# Substitutions in a Minibinder Against an Acyl-CoA Thioesterase

A histidine sits midway along a β-strand of the target, an acyl-CoA thioesterase from Bacillales. A 79-residue minibinder is modelled pairing its first strand with that one and laying its second helix alongside. All structures and outcomes here are computed, and none has been confirmed by experiment.

Target sequence: MYITNIQPRLSETNGTGHISNTVVPVWLEAGITEINTLFIPDVDFAKWNLILAHSSIDYVGQLYYGKPAEVQTTIQKIGNSSFTIYQEIYQDHQLCVKAITVYVHFNYETQKPEAIPDSIRSELEKHKDE

Starting binder: GSEVEEILRLMPRFEELVREANERGDGGSRPMSFTFTLENDDGSISELEITVSVERVSDELLALRDELRDLIEEWYDSR

The predicted pose of the binder on its target:
């Protein structure tokens, strides 16, 4: 499981101290930083090789400014070219967001999916959901 | 292949269920958000993004979402 700490920003509020729901995808993306590094170690955007094929986000509780949030990321499923992650966001040990996201290893030059390399597959396997 | 044909068959029913959920107009629920992205043969991207109220979301809508997700995974994995 990957754990990512977020410090909410005042600009992310909707004026009532609540974090806007439109910010949640950005926090979920922060939760995959280690995974992005596996696919693109030097963050070379000319070699970007992931697409988001599906996202399902369930906003089950309110997120607030003034306290940290924790994004928990686990690997739910690993296919030939695709992998599926499960993420939760907590504040004060309260579940606020549940999300399932499908990413695809993708070659933008050929415009086709590519198999997940064995070394990356092995790293993803270490973080599968229990 | 057959995954794309099945996605095209199921997507209209999924969209109908989303529309029905939104038309009921109940604002007292938690939202859900879904995206589906297909890469076309010419390299273009087709994307659908939908937000719905969870209190109005039927079991059929959630089952179709899960089926569509599985079909998209299979389609990309077979390419």

That histidine is the target's H54. Each design modifies the running best, initially the starting binder, and is compared with it. Substitutions always belong to the binder.

## Design 1

Problem: The binder's F34 rests on target S56, and its V54 grazes target D58. Its D77 hydrogen-bonds to the target's N80–S82 backbone and S82 side chain. Could F34W/V54Y/D77Y weaken the predicted interaction?

Solution: Yes, it likely weakens it greatly. No reliable binding mode emerges. Tyrosine probably cannot replace aspartate's compact hydrogen bonding, although any of these enlargements could be responsible.

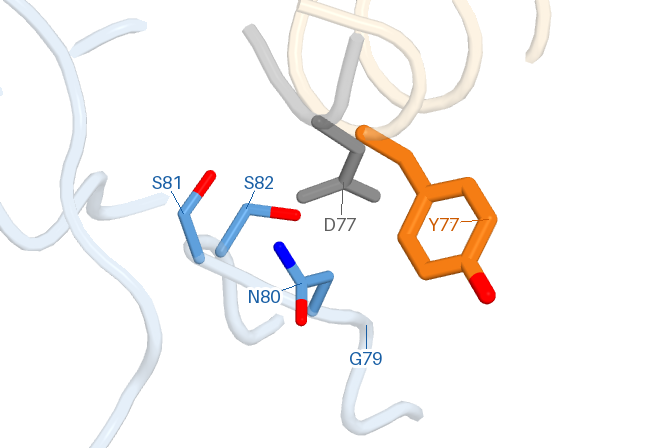
D77Y beside target G79, N80, S81 and S82, with the old side chain gray, the new one orange and target residues blue. Here and below, any dashes link polar atoms that lie close in one sampled model; the text counts only contacts that most of the models share.

## Design 2

Problem: Binder F34 lies against target S56. Binder E73 forms a salt bridge with target K77, hydrogen-bonds to T84 and touches V102. Rate F34M/E73K as positive, negative or null for predicted affinity.

Solution: Strongly negative, most likely. The binder cannot be placed with confidence. The new lysine may repel target K77, but its effect is inseparable from losing the ring at binder position 34.

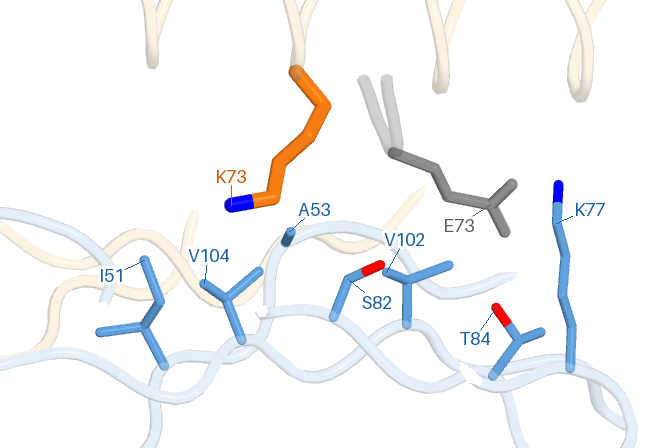
E73K laid onto the earlier design's pose, near target K77, T84 and V102.

## Design 3

Problem: In the second helix, binder R65 lies against target H54 and hydrogen-bonds to S56. How would R65Y change the modelled interaction?

Solution: It would weaken it sharply, leaving no dependable model of the complex. A rigid, neutral ring presumably cannot reproduce arginine's flexible reach and hydrogen bonding here.

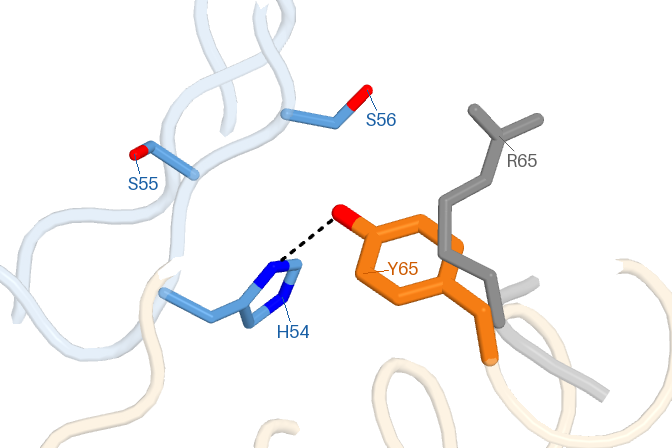
R65Y beside target H54, S55 and S56.

## Design 4

Problem: Binder T37 pairs its backbone with target A53, packs against it and hydrogen-bonds to the backbone of target L52. Does T37V reduce predicted binding?

Solution: No, it is predicted to increase it, and this becomes the running best. V37 keeps both the pairing and the packing with target A53 but gives up the bond to L52. Valine has threonine's branched, strand-favoring shape, and a methyl may suit this nonpolar neighbor better than a hydroxyl.

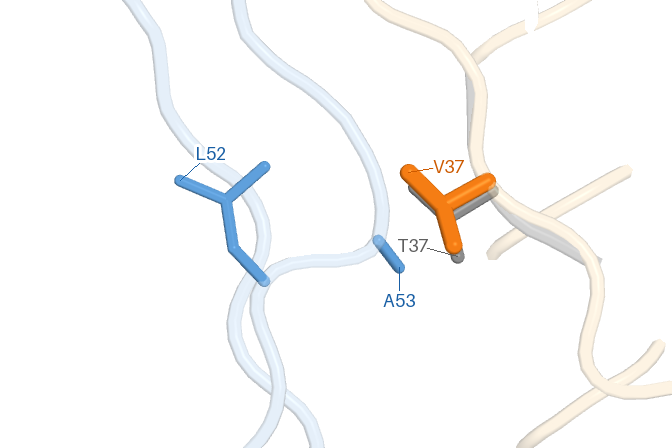
T37V next to target L52 and A53.

## Design 5

Problem: R79, the binder's terminal residue, leans on target P113. After R79L, how well is the binder expected to bind?

Solution: Probably about as well as before, so R79 stays. Leucine also touches target P113, suggesting that this contact needs only a stretch of hydrocarbon.

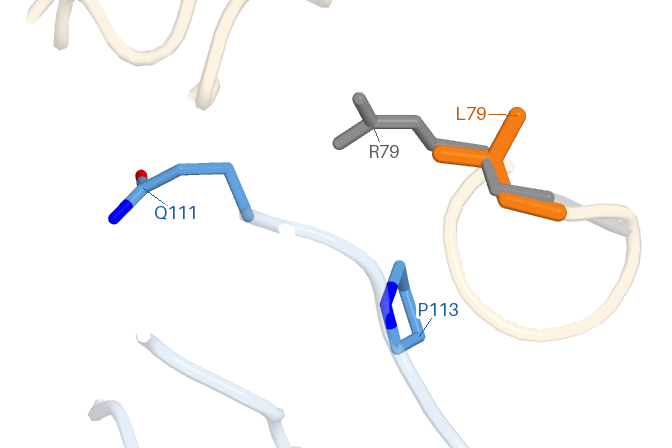
R79L near target Q111 and P113.

## Design 6

Problem: Binder F36 contacts target H54, while binder Y76 covers the target's I51, A53, V104 and P113. Could F36W/Y76H weaken the predicted interaction?

Solution: Yes, it likely weakens it a great deal. W36 still meets target H54, but H76 loses I51 and A53. The smaller, more polar ring probably covers this hydrophobic patch poorly, though the tryptophan may contribute to the loss.

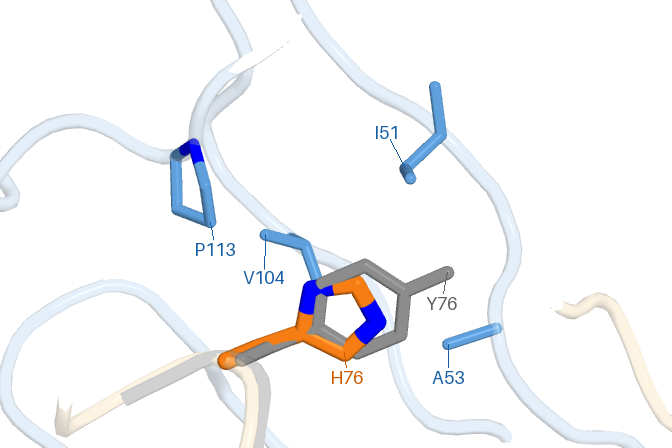
Y76H among target I51, A53, V104 and P113.

## Design 7

Problem: Binder R30 forms a salt bridge with target D58, binder P31 packs and pairs with target Y59, and binder F34 touches target S56. Rate R30A/P31A/F34H as positive, negative or null for predicted affinity.

Solution: Negative, most likely, and by a wide margin. A31 and H34 keep their partners, but A30 merely brushes target Y59. Binder R65 takes up a salt bridge with target D58 and drops its bond to S56, while binder T35 loses its bond to target H54. Removing R30 may unsettle this network, but no substitution is tested alone.

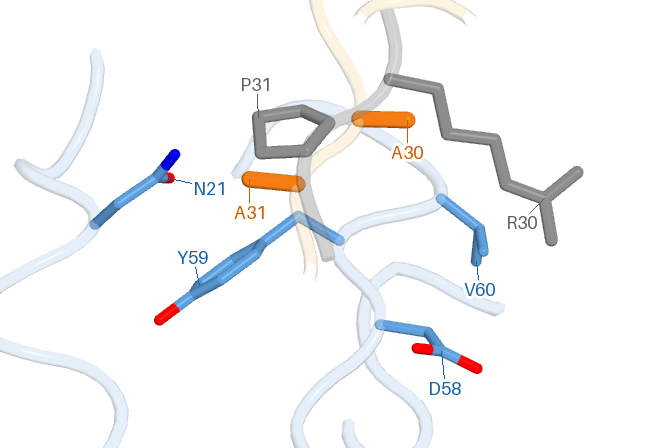
P31A and R30A near target N21, D58, Y59 and V60.

## Design 8

Problem: Binder M32 lies on target D58, binder T35 makes backbone hydrogen bonds with target H54 and S55, and binder R79 meets target P113. How would M32F/T35S/R79Q change the modelled interaction?

Solution: It would weaken it severely. F32 leaves target D58 and only skims S56, I57 and Y59. S35 adds a bond to the target's S55 backbone, and Q79 still touches P113. Lost packing at binder position 32 and serine's weaker preference for strands are both plausible causes.

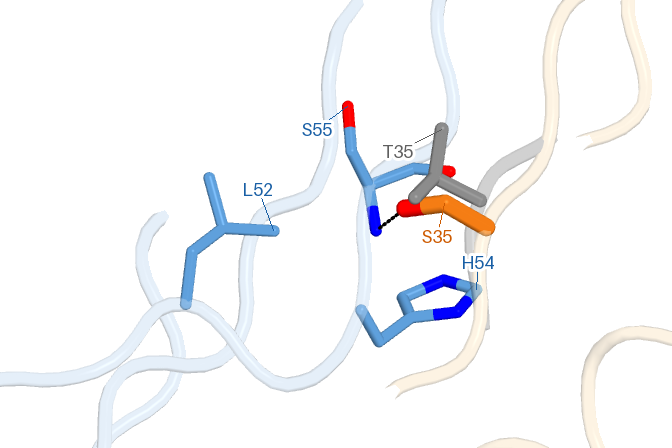
T35S alongside target L52, H54 and S55.

## Design 9

Problem: Binder F34 sits against target S56, and its neighbor T35 bonds through its backbone to target H54 and S55. Does F34E/T35I reduce predicted binding?

Solution: Yes, it is predicted to reduce it. E34 nevertheless gains a hydrogen bond to target S56, and I35 keeps the backbone bonds while packing against S55. The contacts do not explain the decline; perhaps the phenyl ring helps support the binder's own fold.

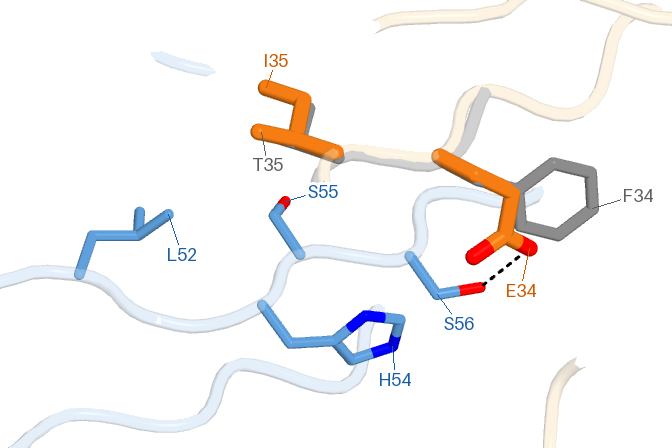
T35I and F34E beside target H54, S55 and S56.

## Design 10

Problem: Binder E39 touches target F106, while binder S53, in the second strand, has no lasting target contact. After E39F/S53P, how well is the binder expected to bind?

Solution: Probably better than before, and both substitutions enter the running best. F39 reaches target I51 as well as F106, while P53 still makes no lasting contact. An aromatic ring plausibly suits these hydrophobic neighbors better than a carboxylate, though the proline could help indirectly.

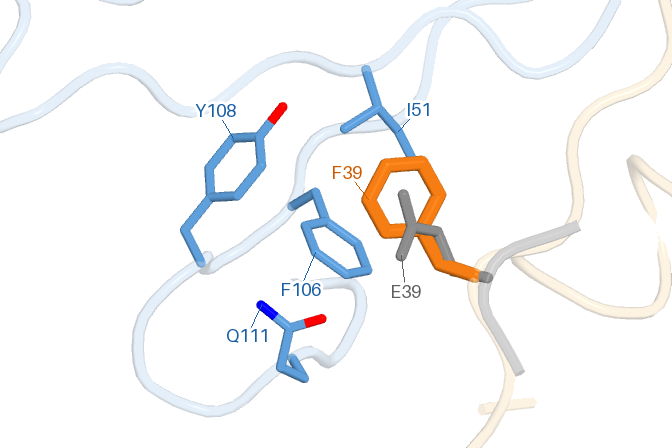
E39F near target I51, F106, Y108 and Q111.

## Design 11

Problem: Binder E3 and I50 make no persistent target contacts. Binder E73 has its salt bridge to target K77, its hydrogen bond to T84 and its packing on V102. Could E3L/I50A/E73I weaken the predicted interaction?

Solution: Unlikely; it should strengthen it, and all three join the running best. I73 retains only target V102, while L3 and A50 stay out of contact. Binder P31 now also touches target N21, and binder R79 no longer sits near the like-charged target K112. The salt bridge appears dispensable, perhaps because nonpolar packing compensates, but the credit cannot be divided.

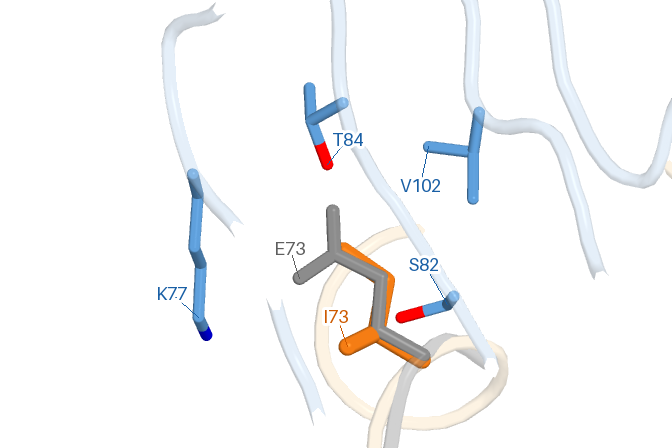
E73I among target K77, S82, T84 and V102.

## Design 12

Problem: Binder P31 touches target N21 and Y59 and pairs with the Y59 backbone. Binder R56 lies in a loop without lasting target contact. Rate P31K/R56A as positive, negative or null for predicted affinity.

Solution: Null, most likely, so neither is kept. K31 preserves the backbone bond but loses the packing, binder R30 stops packing on target Y59, and A56 gains no contact. Pairing may matter more than side-chain packing at this end of the strand.

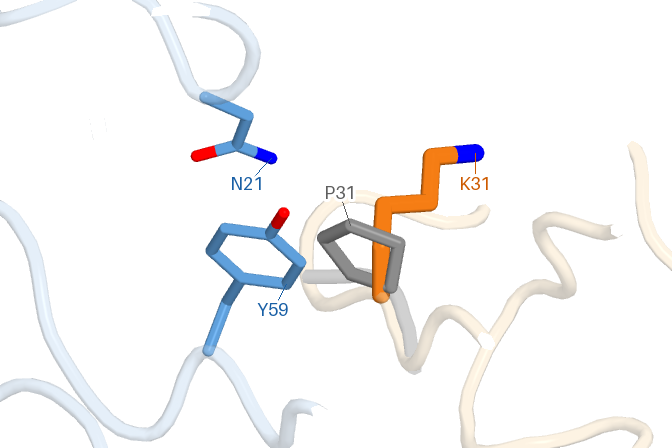
P31K beside target N21 and Y59.

## Design 13

Problem: E5, in the binder's first helix, has no consistent target partner. How would E5D change the modelled interaction?

Solution: It likely wouldn't change it, and E5 stays. Aspartate keeps the charge and also remains clear of the target. Binder R79 approaches target K112 again, apparently at little cost.

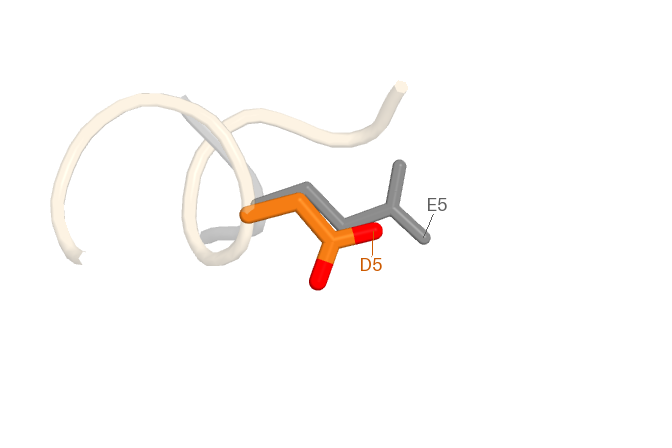
E5D, with no target residue close enough to be drawn.

## Design 14

Problem: Binder P31 packs against target N21 and Y59 and bonds to the Y59 backbone. Does P31K alone reduce predicted binding?

Solution: No, binding is predicted to hold, and the running best is unchanged. Again the backbone bond survives while packing is lost, including that of binder R30 on target Y59. Binder R79 also nears target K112. With the substitution isolated, proline's ring looks optional.

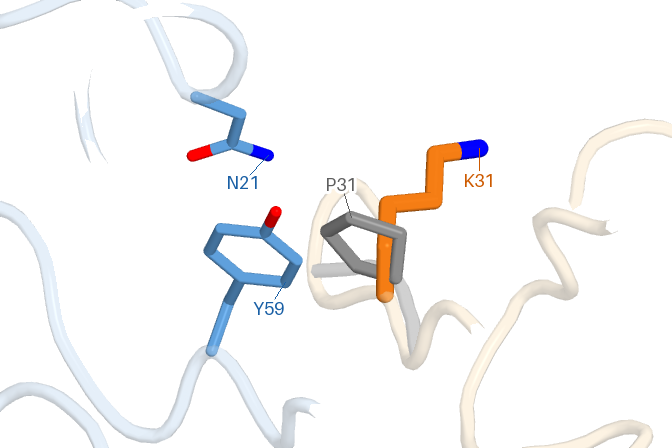
P31K alone, near target N21 and Y59.

## Design 15

Problem: Binder M32 contacts target D58, binder F39 contacts target I51 and F106, and binder Y76 spans target I51, A53, V104 and P113. After M32L/F39G/Y76W, how well is the binder expected to bind?

Solution: Probably far less well than before. L32 keeps target D58 and W76 adds F106, but G39 loses its contacts. Binder T35 and V37 gain packing on target S55 and L52 respectively, while binder F34 and R65 lose theirs on target S56 and H54. Glycine may strip hydrophobic cover and loosen the strand, or tryptophan may shift the helix.

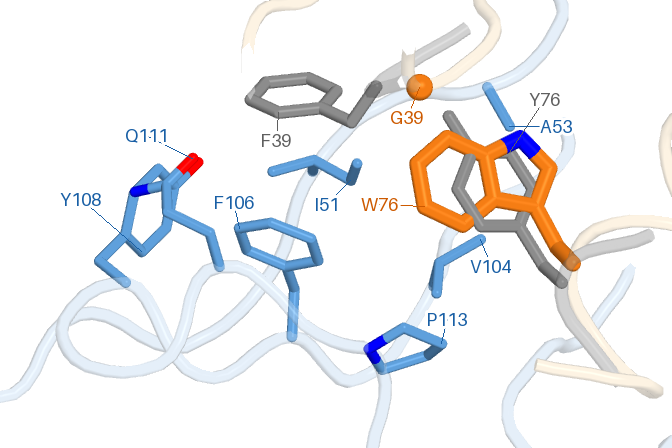
Y76W and F39G among target I51, A53, V104, F106 and P113.

## Design 16

Problem: Binder F34 rests on target S56, and binder D77 hydrogen-bonds into the target's N80–S82 segment. Could F34H/D77Y weaken the predicted interaction?

Solution: Yes, it likely weakens it drastically. H34 only grazes target S55 and S56. Y77 lies against target K77, G79 and S82 without aspartate's hydrogen bonds, and binder Y76 loses target P113. A carboxylate probably suits this loop's backbone amides much better, although F34 changes too, as in Design 1.

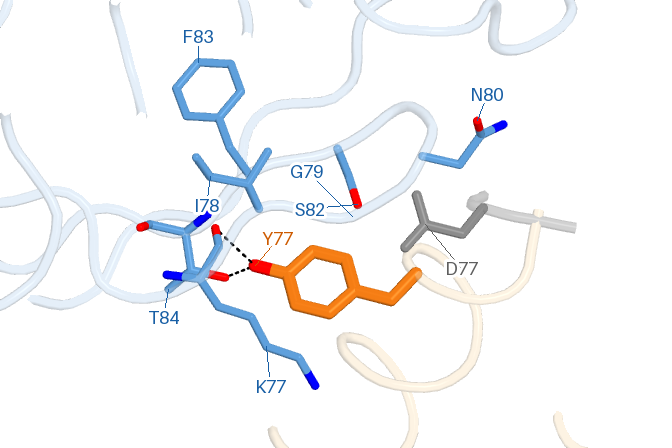
D77Y beside target K77, G79, N80 and S82.

## What the target wants

The best design overall is Design 11, carrying E3L/T37V/E39F/I50A/S53P/E73I. It is predicted to bind far better than the starting binder, with a confidently modelled interface.

Final binder: GSLVEEILRLMPRFEELVREANERGDGGSRPMSFTFVLFNDDGSISELEATVPVERVSDELLALRDELRDLIIEWYDSR

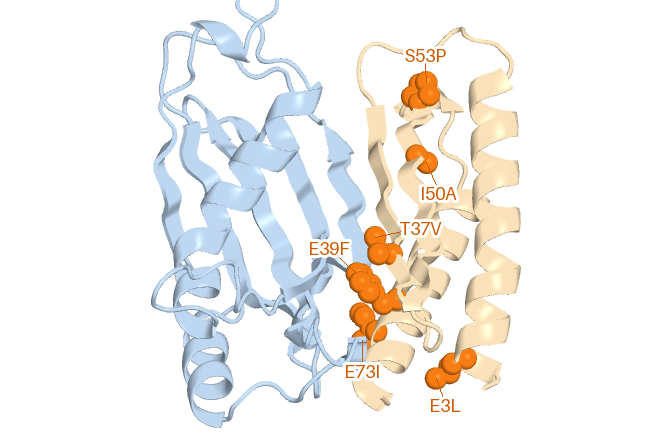
The whole final complex, with the target pale blue, the binder pale orange and side chains that differ from the start as orange spheres.

The predictions favor a binder strand whose positions 31, 33, 35 and 37 pair with target Y59, I57, S55 and A53. They also favor nonpolar cover for the target's hydrophobic face: binder V37 on A53, F39 on I51 and F106, I73 on V102, and Y76 across I51, A53, V104 and P113. Of these, only the gain from V37 is isolated.

Around target H54, the favored arrangement keeps binder F36, R69 and especially R65, whose replacement by tyrosine is very costly alone. Binder R30 supplies a positive charge for target D58, with M32 packed alongside, and D77 offers a small hydrogen-bond acceptor to the N80–S82 segment. Every design replacing binder F34 fares worse, though always with other substitutions present. Binder positions 5, 31 and 79 tolerate aspartate, lysine and leucine, respectively.

On the evidence of combined substitutions, the predictions argue against lysine at binder position 73, tyrosine at 77, glycine at 39, and histidine or tryptophan at 76. They also show that an added hydrogen bond need not improve a design, while trading one for nonpolar surface sometimes does.